# Shaping a minibinder for an MbcA/ParS/Xre antitoxin

Our target is an MbcA/ParS/Xre antitoxin family protein.

Target sequence: MRGQAVSAETSDIRIAPALRAVFNILQAWAIPVKDWGRLLGVSQPTVHRWKADPDAAERSHSADLLERLSYILGIYKALQILLPDARAADSWIRRPNAAPLFGGATPLQRILGGHVADLYEVRRWLDGQRGTA

Starting binder sequence: MSKEEYELLADLIFGIILDFSIRYKKATSPERKKYLKDEFKQDLEFIRKNLPEHVDFANEHIKKFGIDLD

Here is the predicted structure of the unmutated complex.
């Protein structure tokens, strides 16, 4: 049994506060809870369990979840920088967007595709917008 | 600031620290690492403005991962 030292750095990361922050972000974006599992790559029962007890995720989270949390936090952070008006920032993901990445659909429609790459592409696009400021 | 707003902001700050730590750990080029450090320095200014008591916490966390922000 030799895996304990290899995983120590990753297993020491506390994710419960970040998970709570992401839940608050998804709520602020007015995304129905029924869609949260698709965004986080987990089942809806898992979403409800973690809403009631975020510490439960500390023992059962995956590298996929960490990536998804990271991308959602990055999207939120970029929006706060780009759109100082809170109503504009919180509604952006639900507004149709003509940029080629979205093609007139909403960014929410893009990320409801459910792949971690969908979140990555939106975060990357927004980070590129910050660079032009 | 209400207690609820304070707690939400504190959770967000912890998330920002986690996000930086994950991305920095995965970065392989010096240019990418510098970009991430510069971005996080801007995040630290946000933290300092809104929850100054968490700046030391953020810096200590980063030090724990062996990251020097300069």
């Amino acid at each position: 049994m030799r895996g304990q030292a290899v995983s120590a750095e990753t297993s020491d990361i506390r994710i419960a506060p970040a998970l709570r922050a992401v839940f608050n972000i998804l709520q602020a974006w007015a995304i129905p809870v029924k869609d949260w599992g698709r965004l986080l790559g987990v089942s809806q029962p898992t979403v409800h369990r973690w809403k009631a007890d975020p510490d439960a995720a500390e023992r059962s989270h995956s590298a996929d979840l960490l990536e998804r949390l990271s991308y959602i936090l990055g999207i939120y952070k970029a929006l706060q920088i780009l759109l100082p008006d809170a109503r504009a920032a919180d509604s952006w993901i639900r507004r149709p967007n003509a940029a080629p990445l979205f093609g007139g659909a909403t960014p929410l429609q893009r990320i409801l595709g459910g792949h971690v790459a969908d979140l990555y592409e939106v975060r990357r696009w927004l980070d590129g917008q910050r660079g032009t400021a | 600031m209400s207690k609820e707003e304070y707690e939400l902001l504190a959770d967000l700050i912890f998330g920002i620290i986690l996000d930086f730590s994950i991305r920095y750990k995965k970065a392989t080029s010096p240019e990418r690492k510098k970009y991430l450090k510069d971005e996080f320095k801007q995040d630290l200014e946000f933290i300092r403005k809104n929850l100054p008591e968490h700046v030391d916490f953020a810096n200590e966390h980063i030090k724990k991962f062996g990251i020097d922000l300069d």

Every structure and outcome we discuss is a computed prediction, and none has been checked by experiment.

## 1. S21Y

We begin with S21Y, which brings a large predicted gain. Ser21, on the binder's first helix, has no consistent partner on the target. A tyrosine there reaches the target's Ile13, and the binder's Phe14 also picks up a contact with target Ala18. The likely benefit is that an aromatic ring covers a hydrophobic side chain that serine leaves exposed. We carry Tyr21 forward.

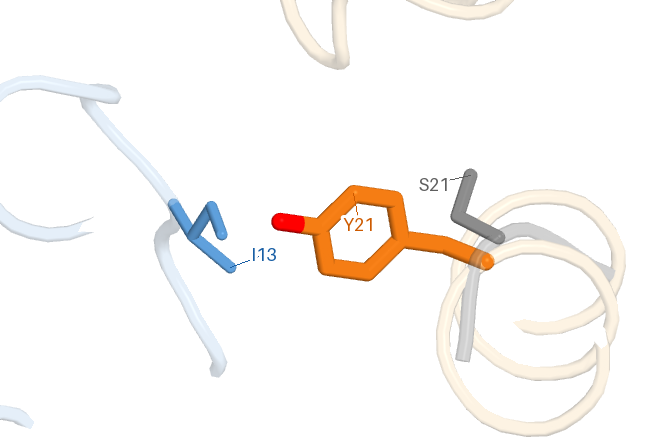
S21Y beside target Ile13, with the old side chain in gray, the new one in orange and the target in blue. Throughout, dashed lines are the polar contacts of just the one model drawn; the text follows the consensus of the predictions, so the two can differ.

## 2. F14I/Y21W/R23L/E39D

Next, F14I/Y21W/R23L/E39D comes out far behind the best design so far in the prediction. The binder's Phe14 lies against target Arg14, Pro17 and Ala18, whereas isoleucine keeps only Pro17. Binder Arg23 rests on target Arg123, whereas leucine just grazes that residue and Ser70. Meanwhile, Trp21 adds target Thr10 to Ile13, and Asp39 preserves the salt bridges to target Lys77 and Arg130. Thinner packing may be the cost, but we cannot single out one substitution.

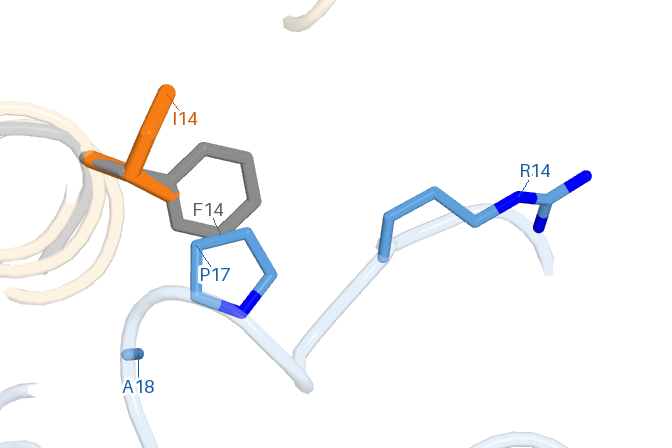
F14I, shown with target Arg14, Pro17 and Ala18.

## 3. G15W

G15W is predicted to impair binding severely. Gly15, in the binder's first helix, sits just within reach of the target's Ala18 and Leu73. With tryptophan there, the binder cannot be placed reliably at all. Glycine has no side chain, so it probably lets the helix approach the target closely, leaving no room for an indole ring.

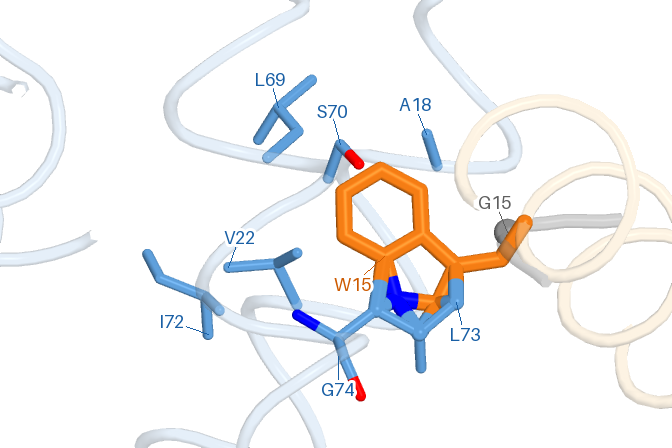
G15W among target residues including Ala18, Val22, Leu69 and Leu73.

## 4. R23H

With R23H we see a predicted loss. The binder's Arg23 leans on target Arg123, although its positive charge lies close to both that residue and Lys77. Histidine instead forms a hydrogen bond to target Ser70 and touches Tyr71. You might expect relief from charge repulsion to help, so these contacts do not explain the result.

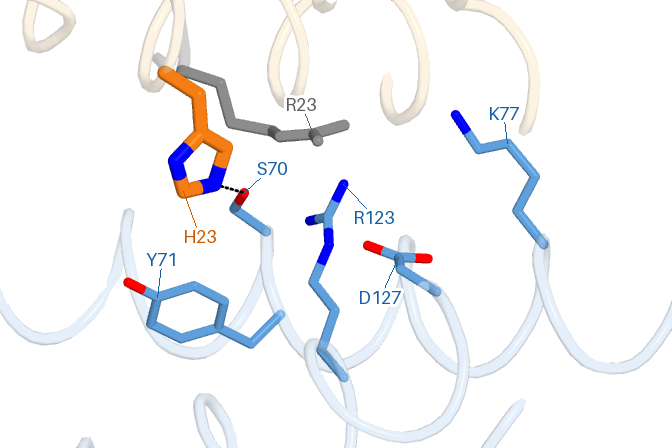
R23H with target Ser70, Tyr71, Lys77, Arg123 and Asp127.

## 5. D19Q

The D19Q variant falls far behind in the prediction. Asp19, on the binder's first helix, makes a hydrogen bond to target Ser70 and a salt bridge to Arg123. Glutamine is longer and uncharged, and it turns up against target Pro17 and Arg20, because the whole binder now docks differently. We are therefore comparing two arrangements, which makes it hard to blame any one lost bond.

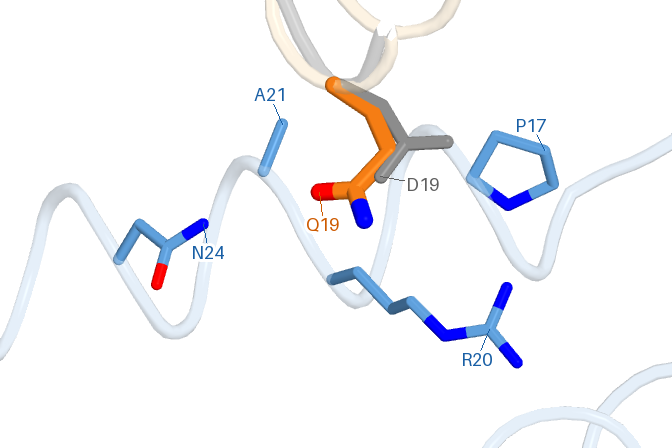
D19Q near target Pro17, Arg20, Ala21 and Asn24, with the earlier binder laid onto the new pose.

## 6. D19S

At the same position, D19S leaves predicted binding about level. Again the aspartate's bonds to target Ser70 and Arg123 disappear and the binder shifts, this time setting Ser19 against target Pro17. So losing the charge cannot alone explain the glutamine result. Notice also that similar outcomes can conceal different docking arrangements. We keep Asp19.

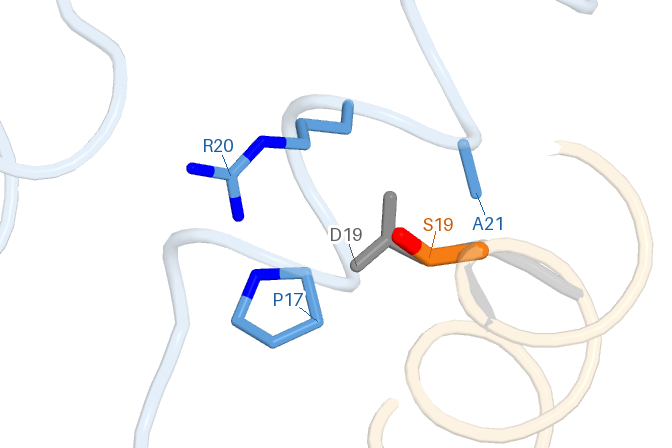
D19S near target Pro17, Arg20 and Ala21, with the earlier binder superimposed on the new pose.

## 7. R32H

R32H makes no appreciable difference to the prediction. We are now on the binder's second helix, where neither arginine nor histidine at this position holds a lasting contact with the target. With nothing evident gained or lost, a level outcome makes sense, and the substitution is not adopted.

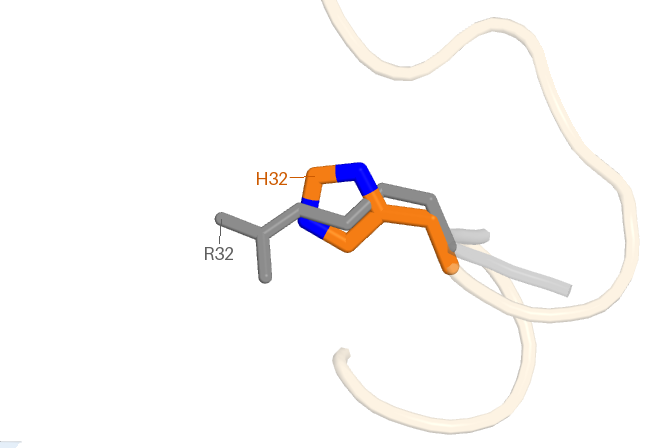
R32H, with no target residue near enough to be drawn.

## 8. D43F

D43F comes out behind in the prediction. Asp43, also on the binder's second helix, lies against target Lys77 and forms a salt bridge with it. Phenylalanine finds no stable partner in this variant. In this setting, the binder seems to give up a charge pair and receive nothing in return.

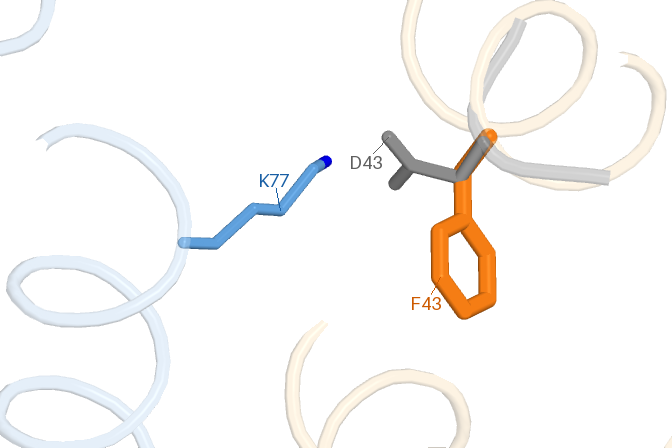
D43F beside target Lys77.

## 9. D11W/G15L/D19Y/R23D

For D11W/G15L/D19Y/R23D, the predicted loss is large. In the best design so far, binder Asp11 pairs with target Arg20, Asp19 and Arg23 both engage target Arg123, and Gly15 sits near target Ala18 and Leu73. The variant has no dependable docking arrangement, so we have no new contacts to read. Crowding at position 15 would fit what we saw with G15W, though any of these substitutions could contribute.

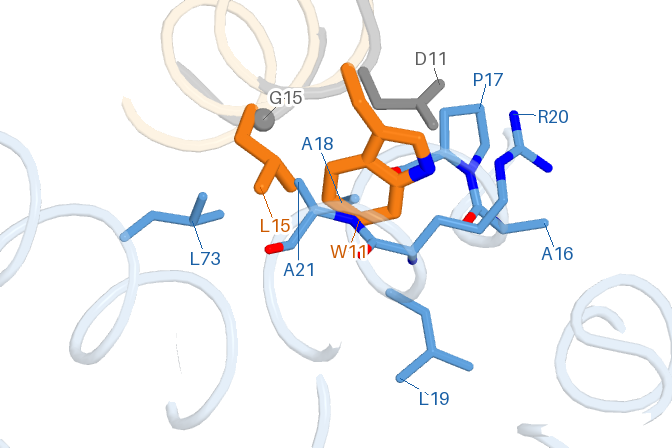
D11W and G15L near target Pro17, Ala18, Arg20 and Leu73, with the variant laid onto the earlier design's pose.

## 10. E39A

E39A is predicted to impair binding. From the binder's second helix, Glu39 forms salt bridges with target Lys77 and Arg130, and alanine reaches neither. Elsewhere, binder Arg23 gains a salt bridge to target Asp127 and no longer crowds Lys77, but that apparently falls short of compensating. We can infer that this basic patch favors an acidic partner.

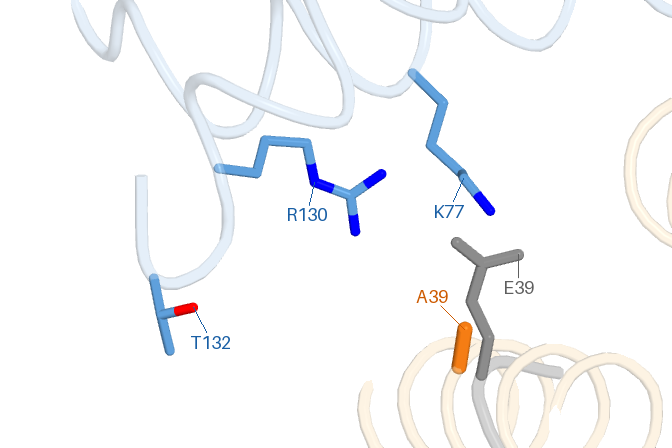
E39A with target Lys77, Arg130 and Thr132.

## 11. D11W/D19R/Y35S/F65I

The prediction puts D11W/D19R/Y35S/F65I far behind. These substitutions span all three binder helices. Beforehand, Asp11 and Asp19 pair with target Arg20 and Arg123, Tyr35 forms a hydrogen bond to target Thr132, and Phe65 covers target Ile13. Afterward, the binder's placement is too uncertain to interpret. An arginine facing target Arg123 could be repelled, but we cannot separate that from the other disruptions.

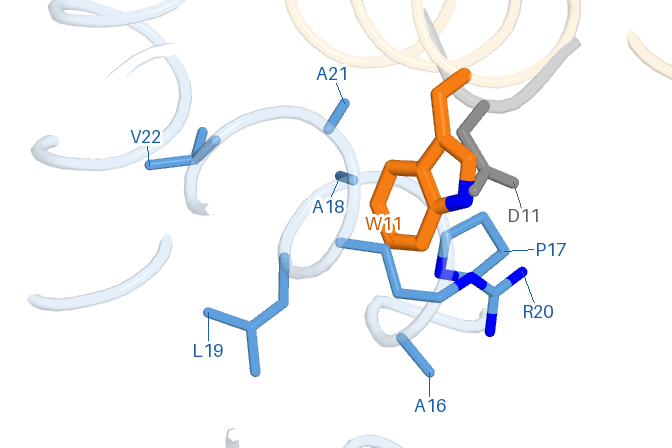
D11W near target Pro17, Arg20 and Ala21, with the variant superimposed on the earlier design's pose.

## 12. E39D

E39D on its own is predicted to improve binding. Aspartate is one methylene shorter than glutamate, yet it keeps the salt bridges to target Lys77 and Arg130. Nearby, binder Asp19 settles against target Ser70, while binder Arg23 pairs with target Asp127 and moves clear of Lys77.

That arginine also rearranges in E39A, so its movement is not sufficient for a gain. Perhaps the shorter acid permits a better fit while retaining the charge pairs. Recall that E39D was part of variant 2, where its companions evidently masked its value. We carry Asp39 forward.

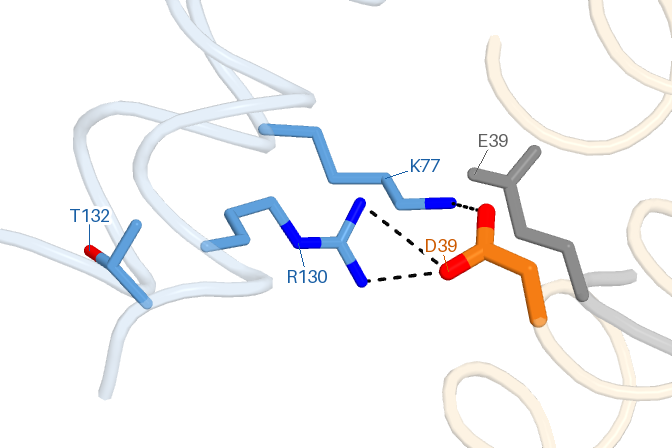
E39D with target Lys77, Arg130 and Thr132.

## 13. Q42K

With Q42K, predicted binding is essentially unchanged. Gln42, on the binder's second helix, only brushes target Arg130, and lysine makes no persistent contact. The position seems too peripheral for the added positive charge to matter, and we stay with glutamine.

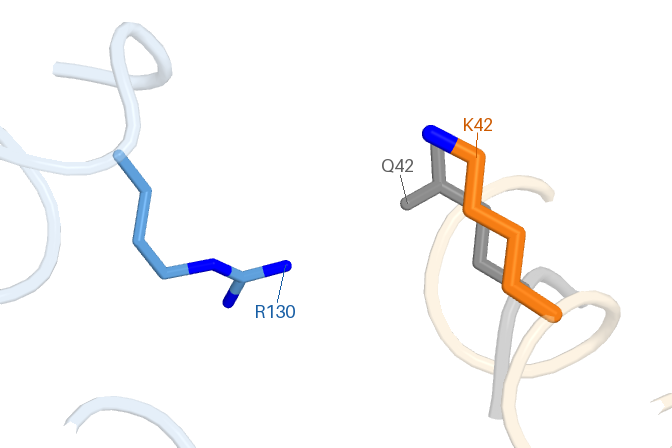
Q42K beside target Arg130.

## 14. R23S/R32Y/Y35F/D43F

R23S/R32Y/Y35F/D43F comes out ahead in the prediction. Serine at binder position 23 gives up the salt bridge to target Asp127, but it removes a positive charge beside Arg123 and forms hydrogen bonds to that residue and Ser70. On the same binder helix, Leu18 now meets target Leu66, and Ile22 adds target Glu67 and Ser70, although Asp11 loses touch with target Ala21.

Now consider the binder's second helix. Where Arg32 had no regular partner, Tyr32 forms hydrogen bonds to target Arg123 and Asp127 and lies against Arg124 and Asp127. Where Tyr35 only skimmed target Arg130, Phe35 spreads across Asp127, Arg130 and Gly131. Phe43 loses the salt bridge to target Lys77 but stays in contact with it.

Charged side chains also have carbon stretches on which rings can rest, which may explain the gain. Still, no substitution earns individual credit, and D43F alone was a predicted loss in an earlier background. All four are carried forward.

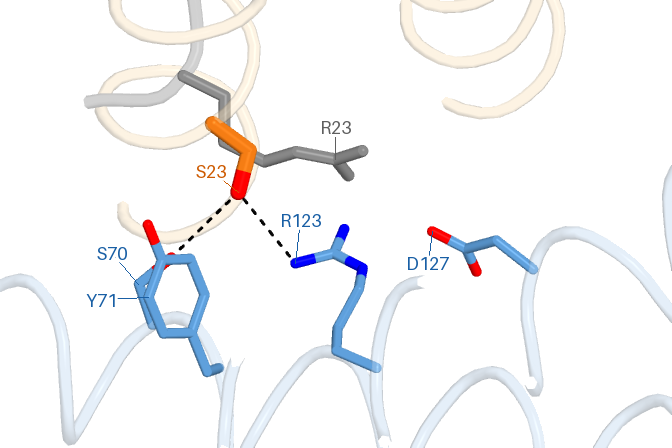
R23S with target Ser70, Tyr71, Arg123 and Asp127.

## 15. F14Y

F14Y roughly ties with the best design so far in the prediction. Either ring at this first-helix position rests against the target's Arg14 and Pro17. Tyrosine adds a hydrogen bond to the backbone of target Arg14 but loses contact with Ala18. The two effects may cancel, and the binder keeps Phe14.

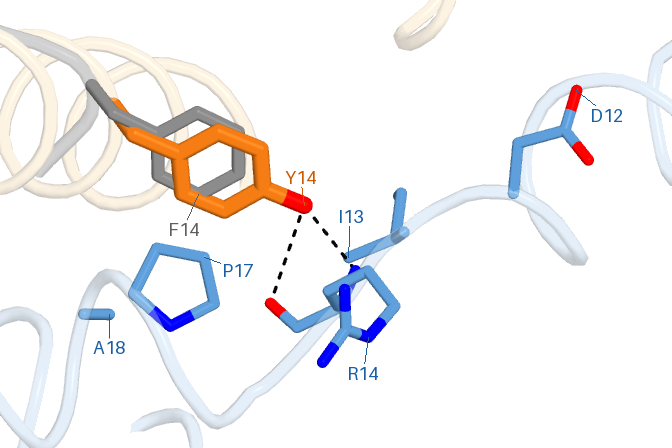
F14Y with target Asp12, Ile13, Arg14, Pro17 and Ala18.

## 16. D11W/L12Y/I16W/D19N

A large predicted loss follows D11W/L12Y/I16W/D19N. Along the binder's first helix, the bigger side chains actually touch more of the target. Trp11 adds target Ala21, Tyr12 adds target Ala21 and Ile25, and Trp16 extends from target Lys77 to Tyr76 and Leu73, bonding to the latter's backbone.

However, the salt bridges from binder positions 11 and 19 to target Arg20 and Arg123 vanish. Binder Asn19 still forms hydrogen bonds with target Ser70, but binder Ser23 no longer does. Lost charge pairing or excess bulk may outweigh the added packing, and this variant cannot tell us which.

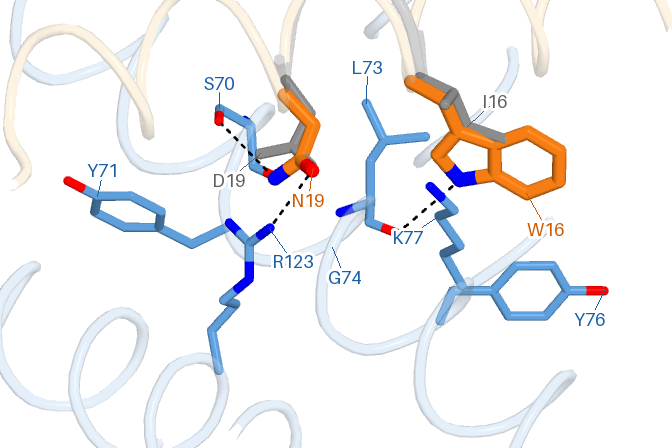
D19N and I16W with target residues including Ser70, Leu73, Tyr76, Lys77 and Arg123.

## 17. Y21W

Y21W has little effect on predicted binding. Like tyrosine, tryptophan covers target Ile13, and it also reaches Glu9 and Thr10. Meanwhile, binder Leu18 loses its contact with target Leu66. Either aromatic side chain appears adequate here, and we retain Tyr21.

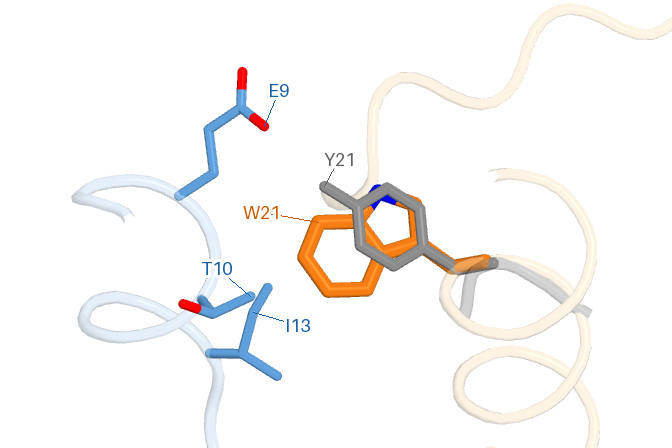
Y21W with target Glu9, Thr10 and Ile13.

## What this target asks of a binder

The best design overall is variant 14, which carries S21Y/R23S/R32Y/Y35F/E39D/D43F and comes out far ahead of the starting binder, with a confidently predicted interface.

Final binder sequence: MSKEEYELLADLIFGIILDFYISYKKATSPEYKKFLKDDFKQFLEFIRKNLPEHVDFANEHIKKFGIDLD

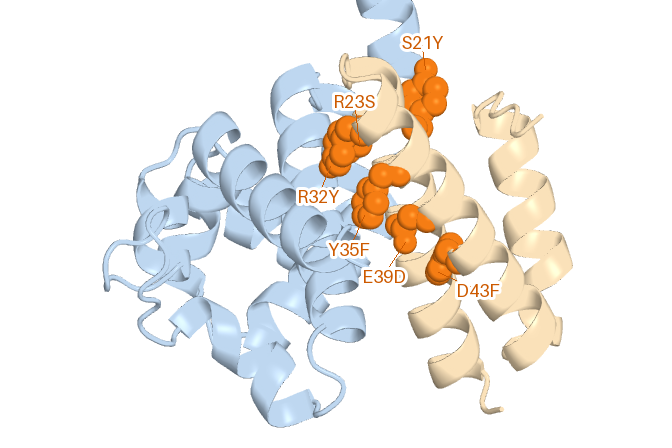
The whole final complex, with the target in pale blue, the binder in pale orange and the side chains that differ from the start as orange spheres.

On the binder's first helix, the predictions favor an aromatic residue at position 21 over target Ile13, and they accept phenylalanine or tyrosine at 14 against target Pro17. The favored design keeps glycine at 15 and aspartates at 11 and 19, facing target Arg20 and Arg123. Around these, binder Leu12, Ile16, Leu18 and Ile22 supply hydrophobic contact, while Lys25 and Lys26 pair with target Glu9 and Glu67.

On the second helix, the predictions favor an acid at 39, preferably aspartate, to meet target Lys77 and Arg130. They also favor Tyr32, Phe35 and Phe43 together with the first helix's small, polar Ser23, though the evidence supports these only as a set.

What should we avoid? The predictions disfavor bulk at binder position 15, glutamine at 19, histidine at 23 and removal of the acid at 39, as well as every tested combination that replaces both Asp11 and Asp19. Broadly, they favor adding rings where the target has room for them while keeping acidic partners for its basic side chains.